User: A tyrosine sits on a helix of a bacterial recombinase, in a site that also takes in a neighboring strand. How do mutations change a nanobody's fit there?

Target: MCSNRYKVKGEKGFQNKHIDDRVLYQTFINTFNVIIENKDYFMEKWKDGLKNEDVLVRYKSNQFIKIIEKAEAIKKFDVNLFLKLIEKLTVFEGEKIIVSLLDGTEIEVVIE

Starting nanobody: EVQLVESGGGLVQAGGSLRLSCVASGITSGLEYMAWYRQPPGNERDWVATIQDNVPIYADSVKGRFTVSRDNAKNTLYLQMNSLEPEDTATYYCWDKPRRIWGQGTLVTVSS

Predicted structure:
């Protein structure tokens, strides 16, 4: 499912390793809920993205505004939201996961 | 009763670094939603950084220079401040979002 959307980065580039799906699901839940709990911060960024010279950034910014303005925090993984928002997750083992959104936004999630 | 106590402030030359700490007492459930704010002399209190669960976000003015983190085992929130500039001079406060409480503040003075 969403396991096809992540890569594990090592010293010489990406590695073919499997990460527990529960970690990926919780990473998305936390990322999405940060967006929801800080809507003004992210909406301001995407409103600026509507003026971007790249047509794909403009398109995705508009899509994200529509999704987020009426969304609420989630308690469980939602694959449809994931597919609409997330390009990929890049795992730096023992340190962090970088969540890359389809508009180019990157959100850092610290591994505890 | 929950209390927040900041420390680590002081006088530092431009380009220097400081690490602020905020120790939370009386909390039994962890530090899920914490933030740093700062109040420059004679000005309003400005948002600096938030860490929500394991996801940090930053004001544009400090992004790349400051790092927020926490240690839930010690109930402590940190702010690592690098490449300090005179405009970073302020009293820094930690804030616990769920309980809506502020610390007493710690003064940071950055000299040119």
């Amino acid at each position: 499912m969403c396991s096809n959307r992540y890569k594990v980065k090592g010293e010489k580039g990406f590695q073919n390793k499997h990460i527990d799906d529960r970690v990926l699901y919780q990473t998305f839940i936390n990322t999405f809920n940060v967006i929801i709990e800080n809507k003004d911060y992210f909406m301001e960024k995407w409103k600026d993205g509507l003026k971007n010279e790249d047509v794909l950034v403009r398109y995705k910014s508009n899509q994200f505004i529509k999704i987020i303005e009426k969304a609420e925090a989630i308690k469980k993984f939602d694959v449809n939201l994931f597919l609409k928002l997330i390009e990929k997750l890049t795992v730096f083992e023992g340190e962090k996961i970088i969540v890359s959104l389809l508009d180019g936004t990157e959100i850092e999630v610290v591994i505890e | 009763e929950v209390q927040l106590v900041e420390s680590g402030g002081g006088l530092v030359q431009a380009g220097g670094s400081l690490r602020l700490s905020c120790v939370a007492s009386g909390i039994t459930s962890g530090l899920e939603y914490m933030a740093w704010y700062r109040q420059p002399p004679g000005n309003e209190r400005d948002w600096v950084a938030t860490i929500q669960d394991n996801v940090p976000i930053y004001a544009d003015s400090v992004k790349g220079r400051f790092t927020v983190s926490r240690d839930n085992a010690k109930n402590t929130l940190y702010l690592q401040m690098n490449s300090l500039e005179p405009e970073d001079t302020a009293t820094y406060y930690c804030w616990d979002k769920p309980r809506r409480i502020w610390g007493q503040g710690t003064l940071v003075t950055v000299s040119s």

Model: That tyrosine is target Y41. Every structure and outcome here is a prediction, with no measured affinity behind it. Each mutant is compared with the reference, the best design so far, and mutations are always in the binder.

User: Binder E32, in CDR1, has no steady target contact. What does E32Y do?

Model: It ranks far worse, and no reliable binding pose emerges. The contacts don't explain why.

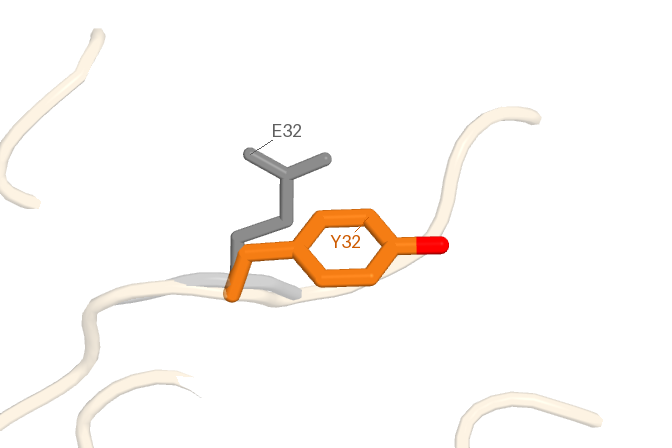
E32Y, with the old side chain gray and the new one orange; target residues, blue in close-ups, are too distant to appear. Here and below, any dashes link polar atoms that lie close in one sampled model; the text counts only contacts that most of the models share.

User: And K97I, in CDR3? The lysine forms a salt bridge with target E37.

Model: This is expected to hurt badly. The binder cannot be placed with confidence, perhaps because the starting pose depends on that charge pair.

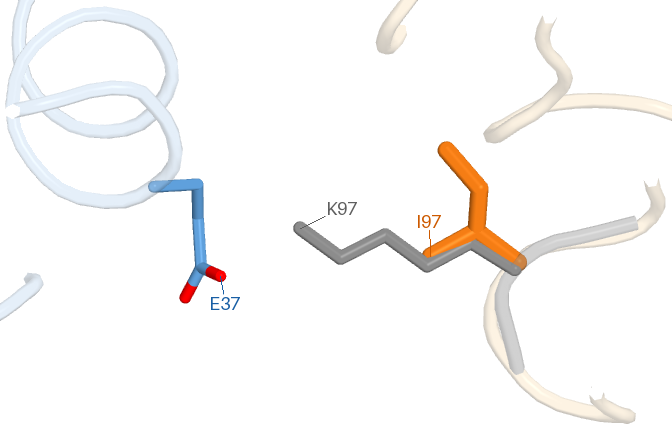
K97I beside target E37.

User: What about P56F/I57L/Y58N in CDR2? P56 rests on target E108 and V110, I57 meets N38, and the Y58 backbone hydrogen-bonds to Y41.

Model: It ranks about the same, so the reference stays. F56 adds a backbone hydrogen bond with target E108 and L57 reaches V34 and F42, but N58 only grazes Y41 and binder Q52 loses its bond to N38. Gains and losses may cancel.

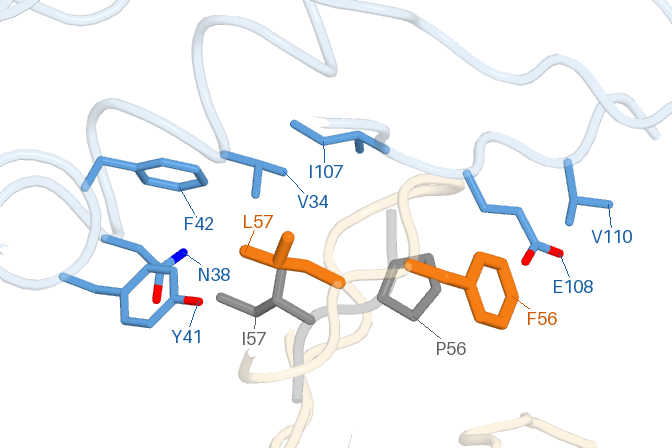
I57L and P56F with target V34, F42, E108 and V110.

User: Binder Q52 lies against target V34 and E37, hydrogen-bonding to N38 and the N33 backbone. How does Q52L fare?

Model: It ranks much worse, with no dependable pose. Leucine's side chain cannot form hydrogen bonds and presumably offers too little in exchange.

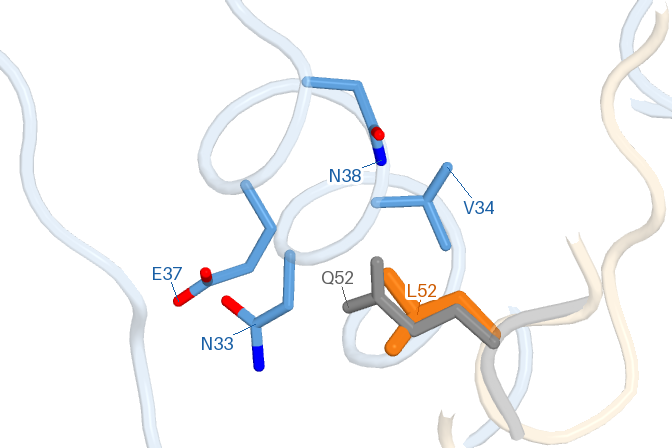
Q52L among target N33, V34, E37 and N38.

User: Binder D53 only brushes target N30 and E112. What happens with D53G?

Model: The mutant ranks worse. G53 has no steady contact, and target N30 loses its hydrogen bond from binder N54 and its packing with V55. Glycine may loosen this version of the loop.

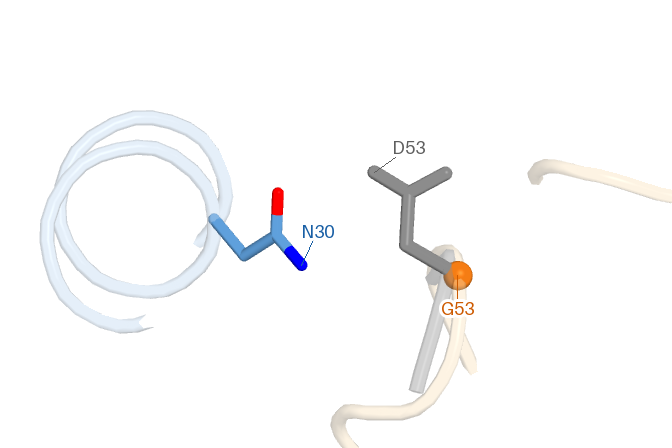
D53G near target N30.

User: And I57A, where the isoleucine leans on target N38?

Model: That is expected to hurt greatly. No convincing complex forms, suggesting that the starting loop needs some bulk here.

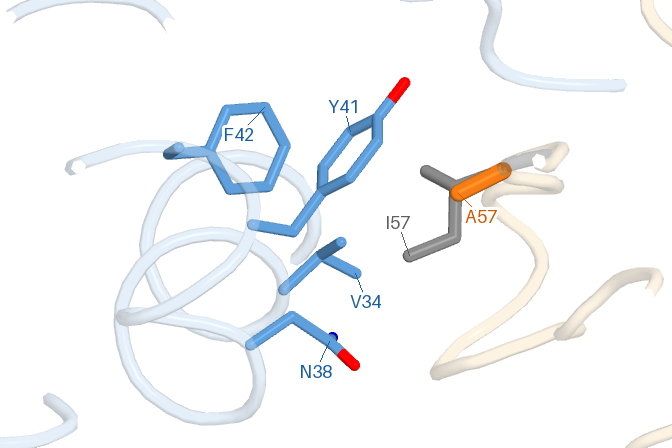
I57A with target V34, N38, Y41 and F42.

User: What of D53W/P56A/Y58M? The old residues respectively skim target N30 and E112, rest on E108 and V110, and bond to Y41.

Model: The ranking hardly moves, and the reference stands. W53 covers target N33 and V34, A56 pairs with the E108 backbone, and binder I57 reaches F42. M58 loses the bond to Y41, possibly offsetting those gains.

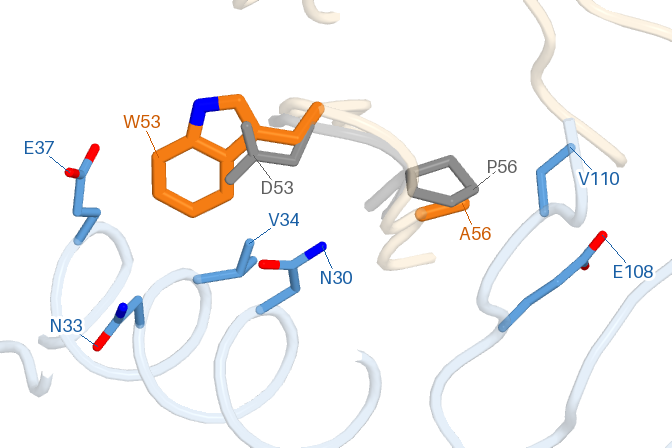
D53W and P56A with target N33, V34, E108 and V110.

User: How about Q52R/D53Q/N54Y? Q52 bonds to the target helix and D53 skims it, while N54 bonds to N30 and the V110 backbone and touches E112.

Model: It ranks far worse and lacks a trustworthy pose. Losing asparagine's link between helix and strand could matter, but the three effects cannot be separated.

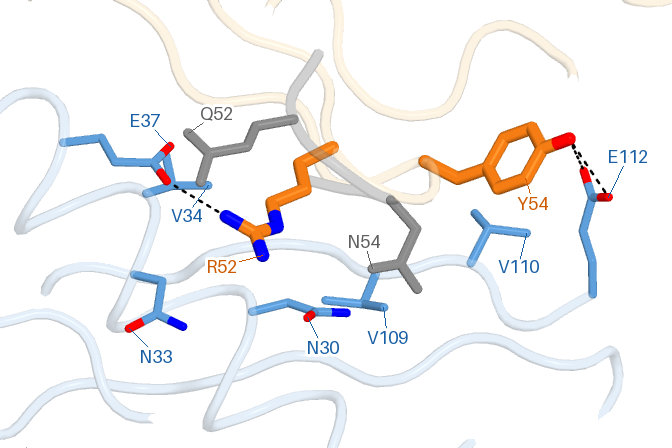
N54Y and Q52R with target N30, E37, V110 and E112.

User: And Q52Y/D53G/P56L? Q52 contacts target N33, V34, E37 and N38, D53 grazes N30 and E112, and P56 meets E108 and V110.

Model: This ranks better and becomes the reference. The pose shifts: Y52 lies on target N30 and V34, its backbone bonding to N30, while G53 skims N30 and L56 pairs with the E108 backbone. Binder Y33 gains target V34 and binder Y37 and W47 engage N38, though N54 loses its bond to N30.

Unlike proline, leucine has a backbone NH to offer a strand. Yet the same bond appears with F56 and A56 without a net gain, so the benefit may lie in the combination, which even accommodates G53.

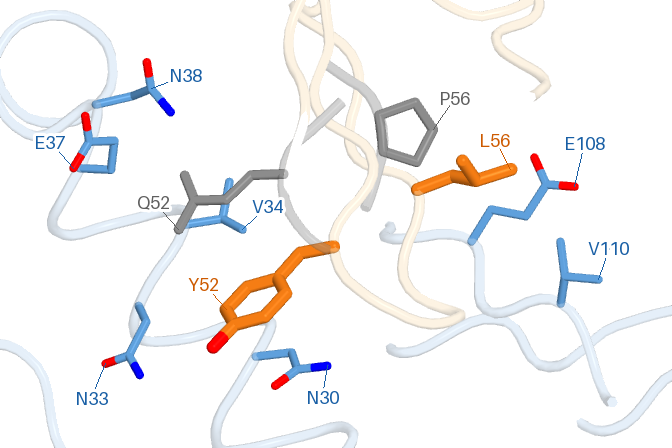
Q52Y and P56L with target N30, V34, E108 and V110.

User: What does T50L/Y52R/V55I do? T50 now touches target V34, Y52 meets N30 and V34, and V55 meets T27, N30 and I107.

Model: It makes little difference and is not kept. R52 forms a salt bridge with target E37 and I55 fits against N30, V34 and V109, but L50 makes scant contact and binder Y37 and W47 release N38. It looks like an even trade.

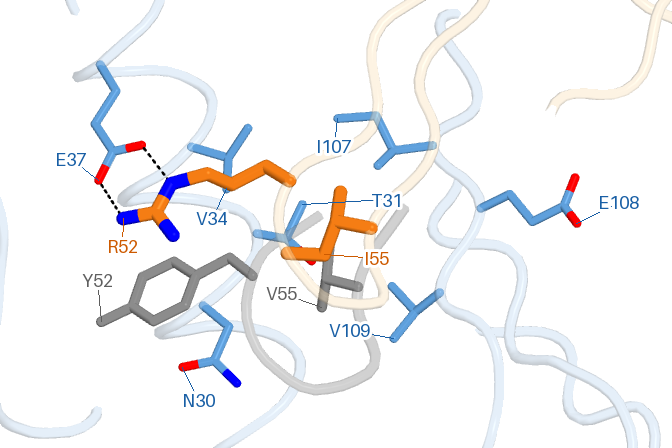
V55I and Y52R with target N30, V34, E37 and V109.

User: And L56F alone? The leucine lies against target E108 and bonds to its backbone.

Model: The ranking is essentially unchanged, so leucine stays. F56 keeps both interactions and adds target V110, suggesting that extra bulk buys little here.

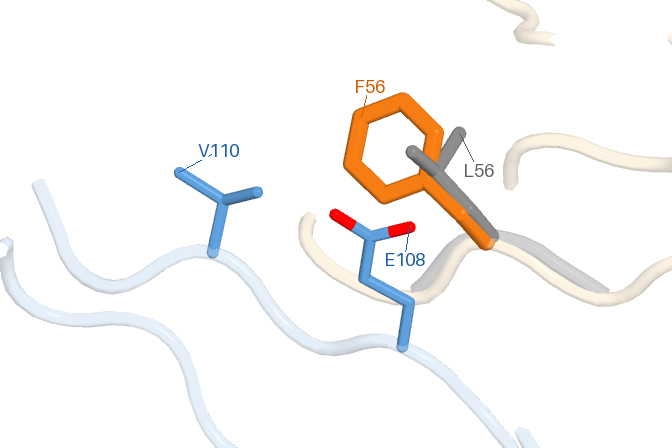
L56F beside target E108 and V110.

User: Binder Y33 and T50 both press against target V34. How does Y33I/T50I compare?

Model: It ranks far worse. I33 has no stable contact, I50 meets target Y41 instead, binder Y37 loses N38, and W47 loses N38 and F42. Either mutation might unseat the framework from the helix.

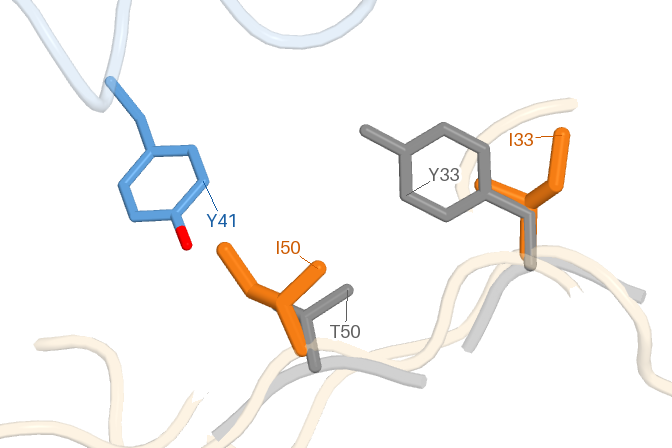
T50I and Y33I with target Y41.

User: What about T50L/Y52N/V55R? The old residues together cover target T27, N30, V34 and I107.

Model: The set is expected to hurt severely, and the pose becomes uncertain. Shrinking position 52 or putting a charge near nonpolar target I107 could be responsible, though neither is isolated.

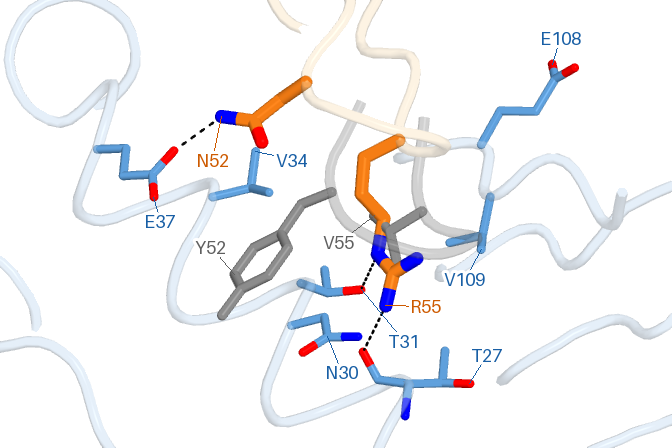
V55R and Y52N with target T27, N30, V34 and V109.

User: And Y52W/I57A? Y52 sits on target N30 and V34, and I57 now contacts T31, V34 and I107.

Model: The pair is expected to help, making this the reference. W52 spans target N30, V34 and E37, A57 just brushes V34 and I107, and binder N54 gains hydrogen bonds to T27 and N30. Binder Y33 and T50 let go of V34. The larger ring and smaller residue may let the loop settle differently, which would explain why alanine is tolerated now but not in the starting design.

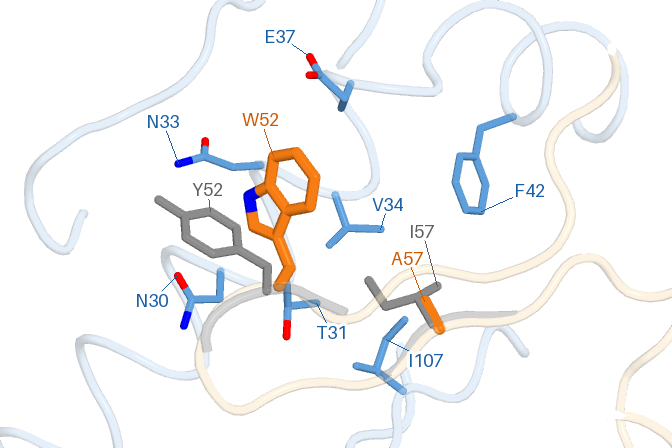
Y52W and I57A with target N30, V34, E37 and I107.

User: What does K97I do in this reference, where the lysine both lies against target E37 and forms a salt bridge with it?

Model: Here it ranks better and is carried forward. I97 still touches target E37, binder W47 and T50 hydrogen-bond to N38 in place of binder Y37, and T50 regains V34. With CDR2 remodelled, the salt bridge appears dispensable. The same mutation can have opposite effects in different backgrounds.

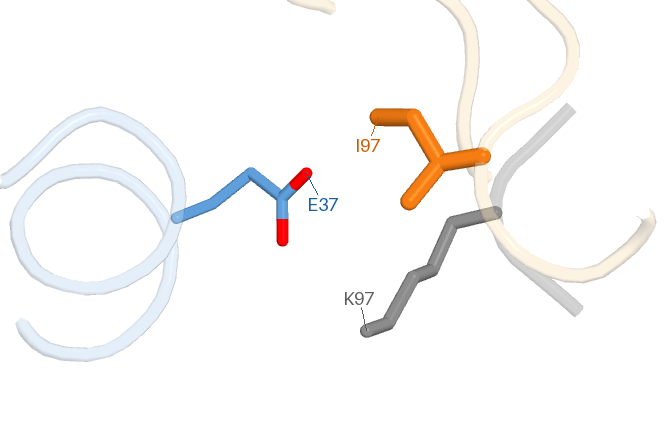
K97I beside target E37.

User: How about N54R/V55A/Y58M? N54 bonds to target T27, N30 and V110, V55 nestles against N30, V34 and I107, and Y58 grazes E108.

Model: This mutant ranks worse. R54 keeps backbone bonds to target N30 and V110 but loses T27, A55 no longer reaches I107, and M58 makes no lasting contact. Binder W52 also loses N30, so a looser fit between helix and strand is plausible.

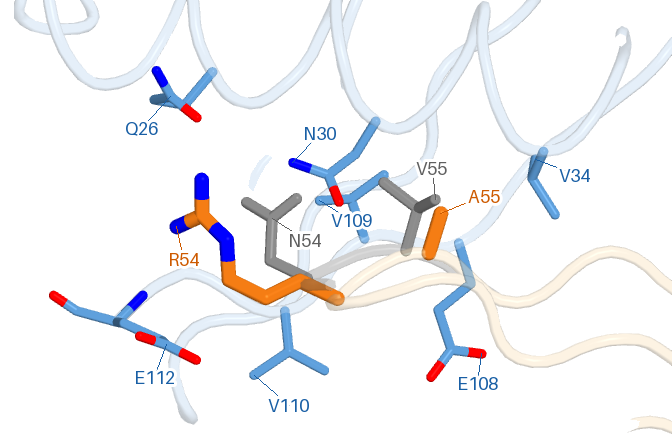
N54R and V55A with target N30, V34, V110 and E112.

User: And W52F/G53Y? W52 covers target N30, N33, V34 and E37, while G53 skims N30.

Model: It is expected to hurt a great deal. F52 misses target E37 and Y53 hardly meets N30, while binder N54 loses T27, V55 loses I107 and A57 loses V34. The smaller ring, the loss of glycine's flexibility, or both may distort the loop.

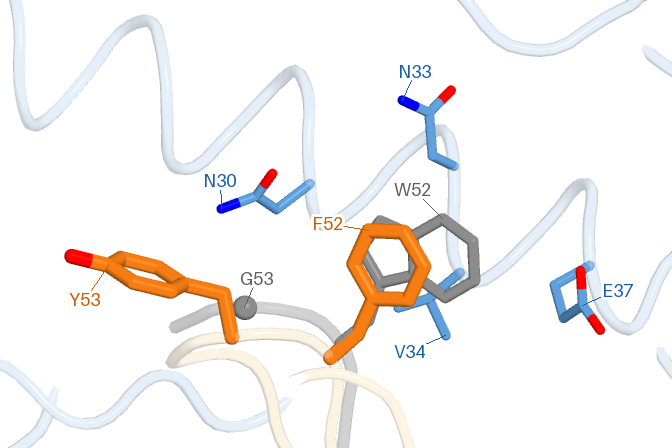
W52F and G53Y with target N30, N33, V34 and E37.

User: What of N54Y/V55Y? N54 links target T27 and N30 to V110, and V55 contacts N30, V34 and I107.

Model: It ranks much worse. The binder adopts another pose, with Y54 lacking a steady partner and Y55 lying against target Y41 and K45 and hydrogen-bonding to D48. Two large rings probably cannot fit where the smaller residues sit.

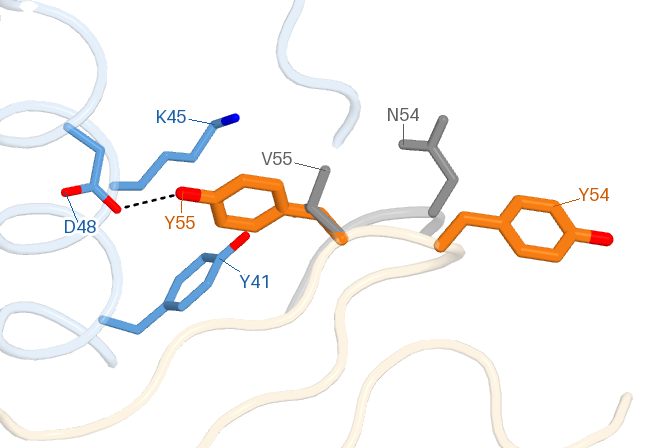
V55Y and N54Y with target Y41, K45 and D48.

User: Which design is best overall?

Model: The one carrying Q52W/D53G/P56L/I57A/K97I. It ranks far better than the start, and its interface is predicted with confidence.

Sequence: EVQLVESGGGLVQAGGSLRLSCVASGITSGLEYMAWYRQPPGNERDWVATIWGNVLAYADSVKGRFTVSRDNAKNTLYLQMNSLEPEDTATYYCWDIPRRIWGQGTLVTVSS

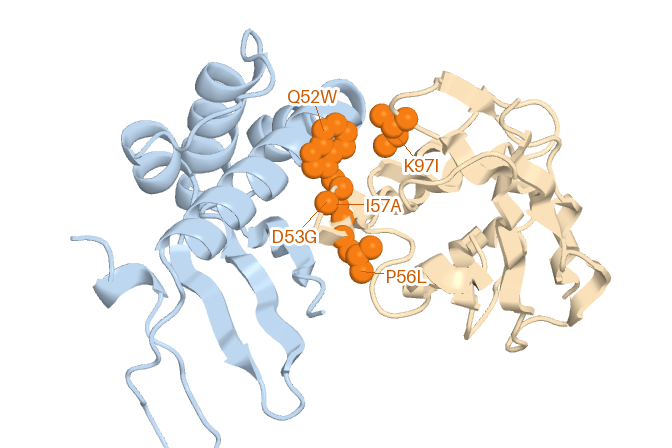
The whole final complex, with the target pale blue, the binder pale orange and side chains that differ from the start as orange spheres.

User: So what does this target want from a binder?

Model: The predictions favor a CDR2 that grips helix and strand together. That means a broad aromatic at 52, with tryptophan covering target N30, N33, V34 and E37; a small polar asparagine at 54, bonding to T27, N30 and the V110 backbone; and a compact hydrophobic residue at 55, against V34 and I107. Position 56 pairs with the target E108 backbone and accepts leucine or phenylalanine.

Around that core, binder W47 lies against target Y41 and F42 and joins T50 in bonding to N38. Binder D60 and R70 form salt bridges with target K45 and E112, though no mutant tests them.

The predictions argue against paired tyrosines at binder 54 and 55, E32Y, Q52L, and the combinations Y33I/T50I and W52F/G53Y. They favor G53, A57 and I97 only alongside the remodelled loop, since each alone is expected to hurt the starting design.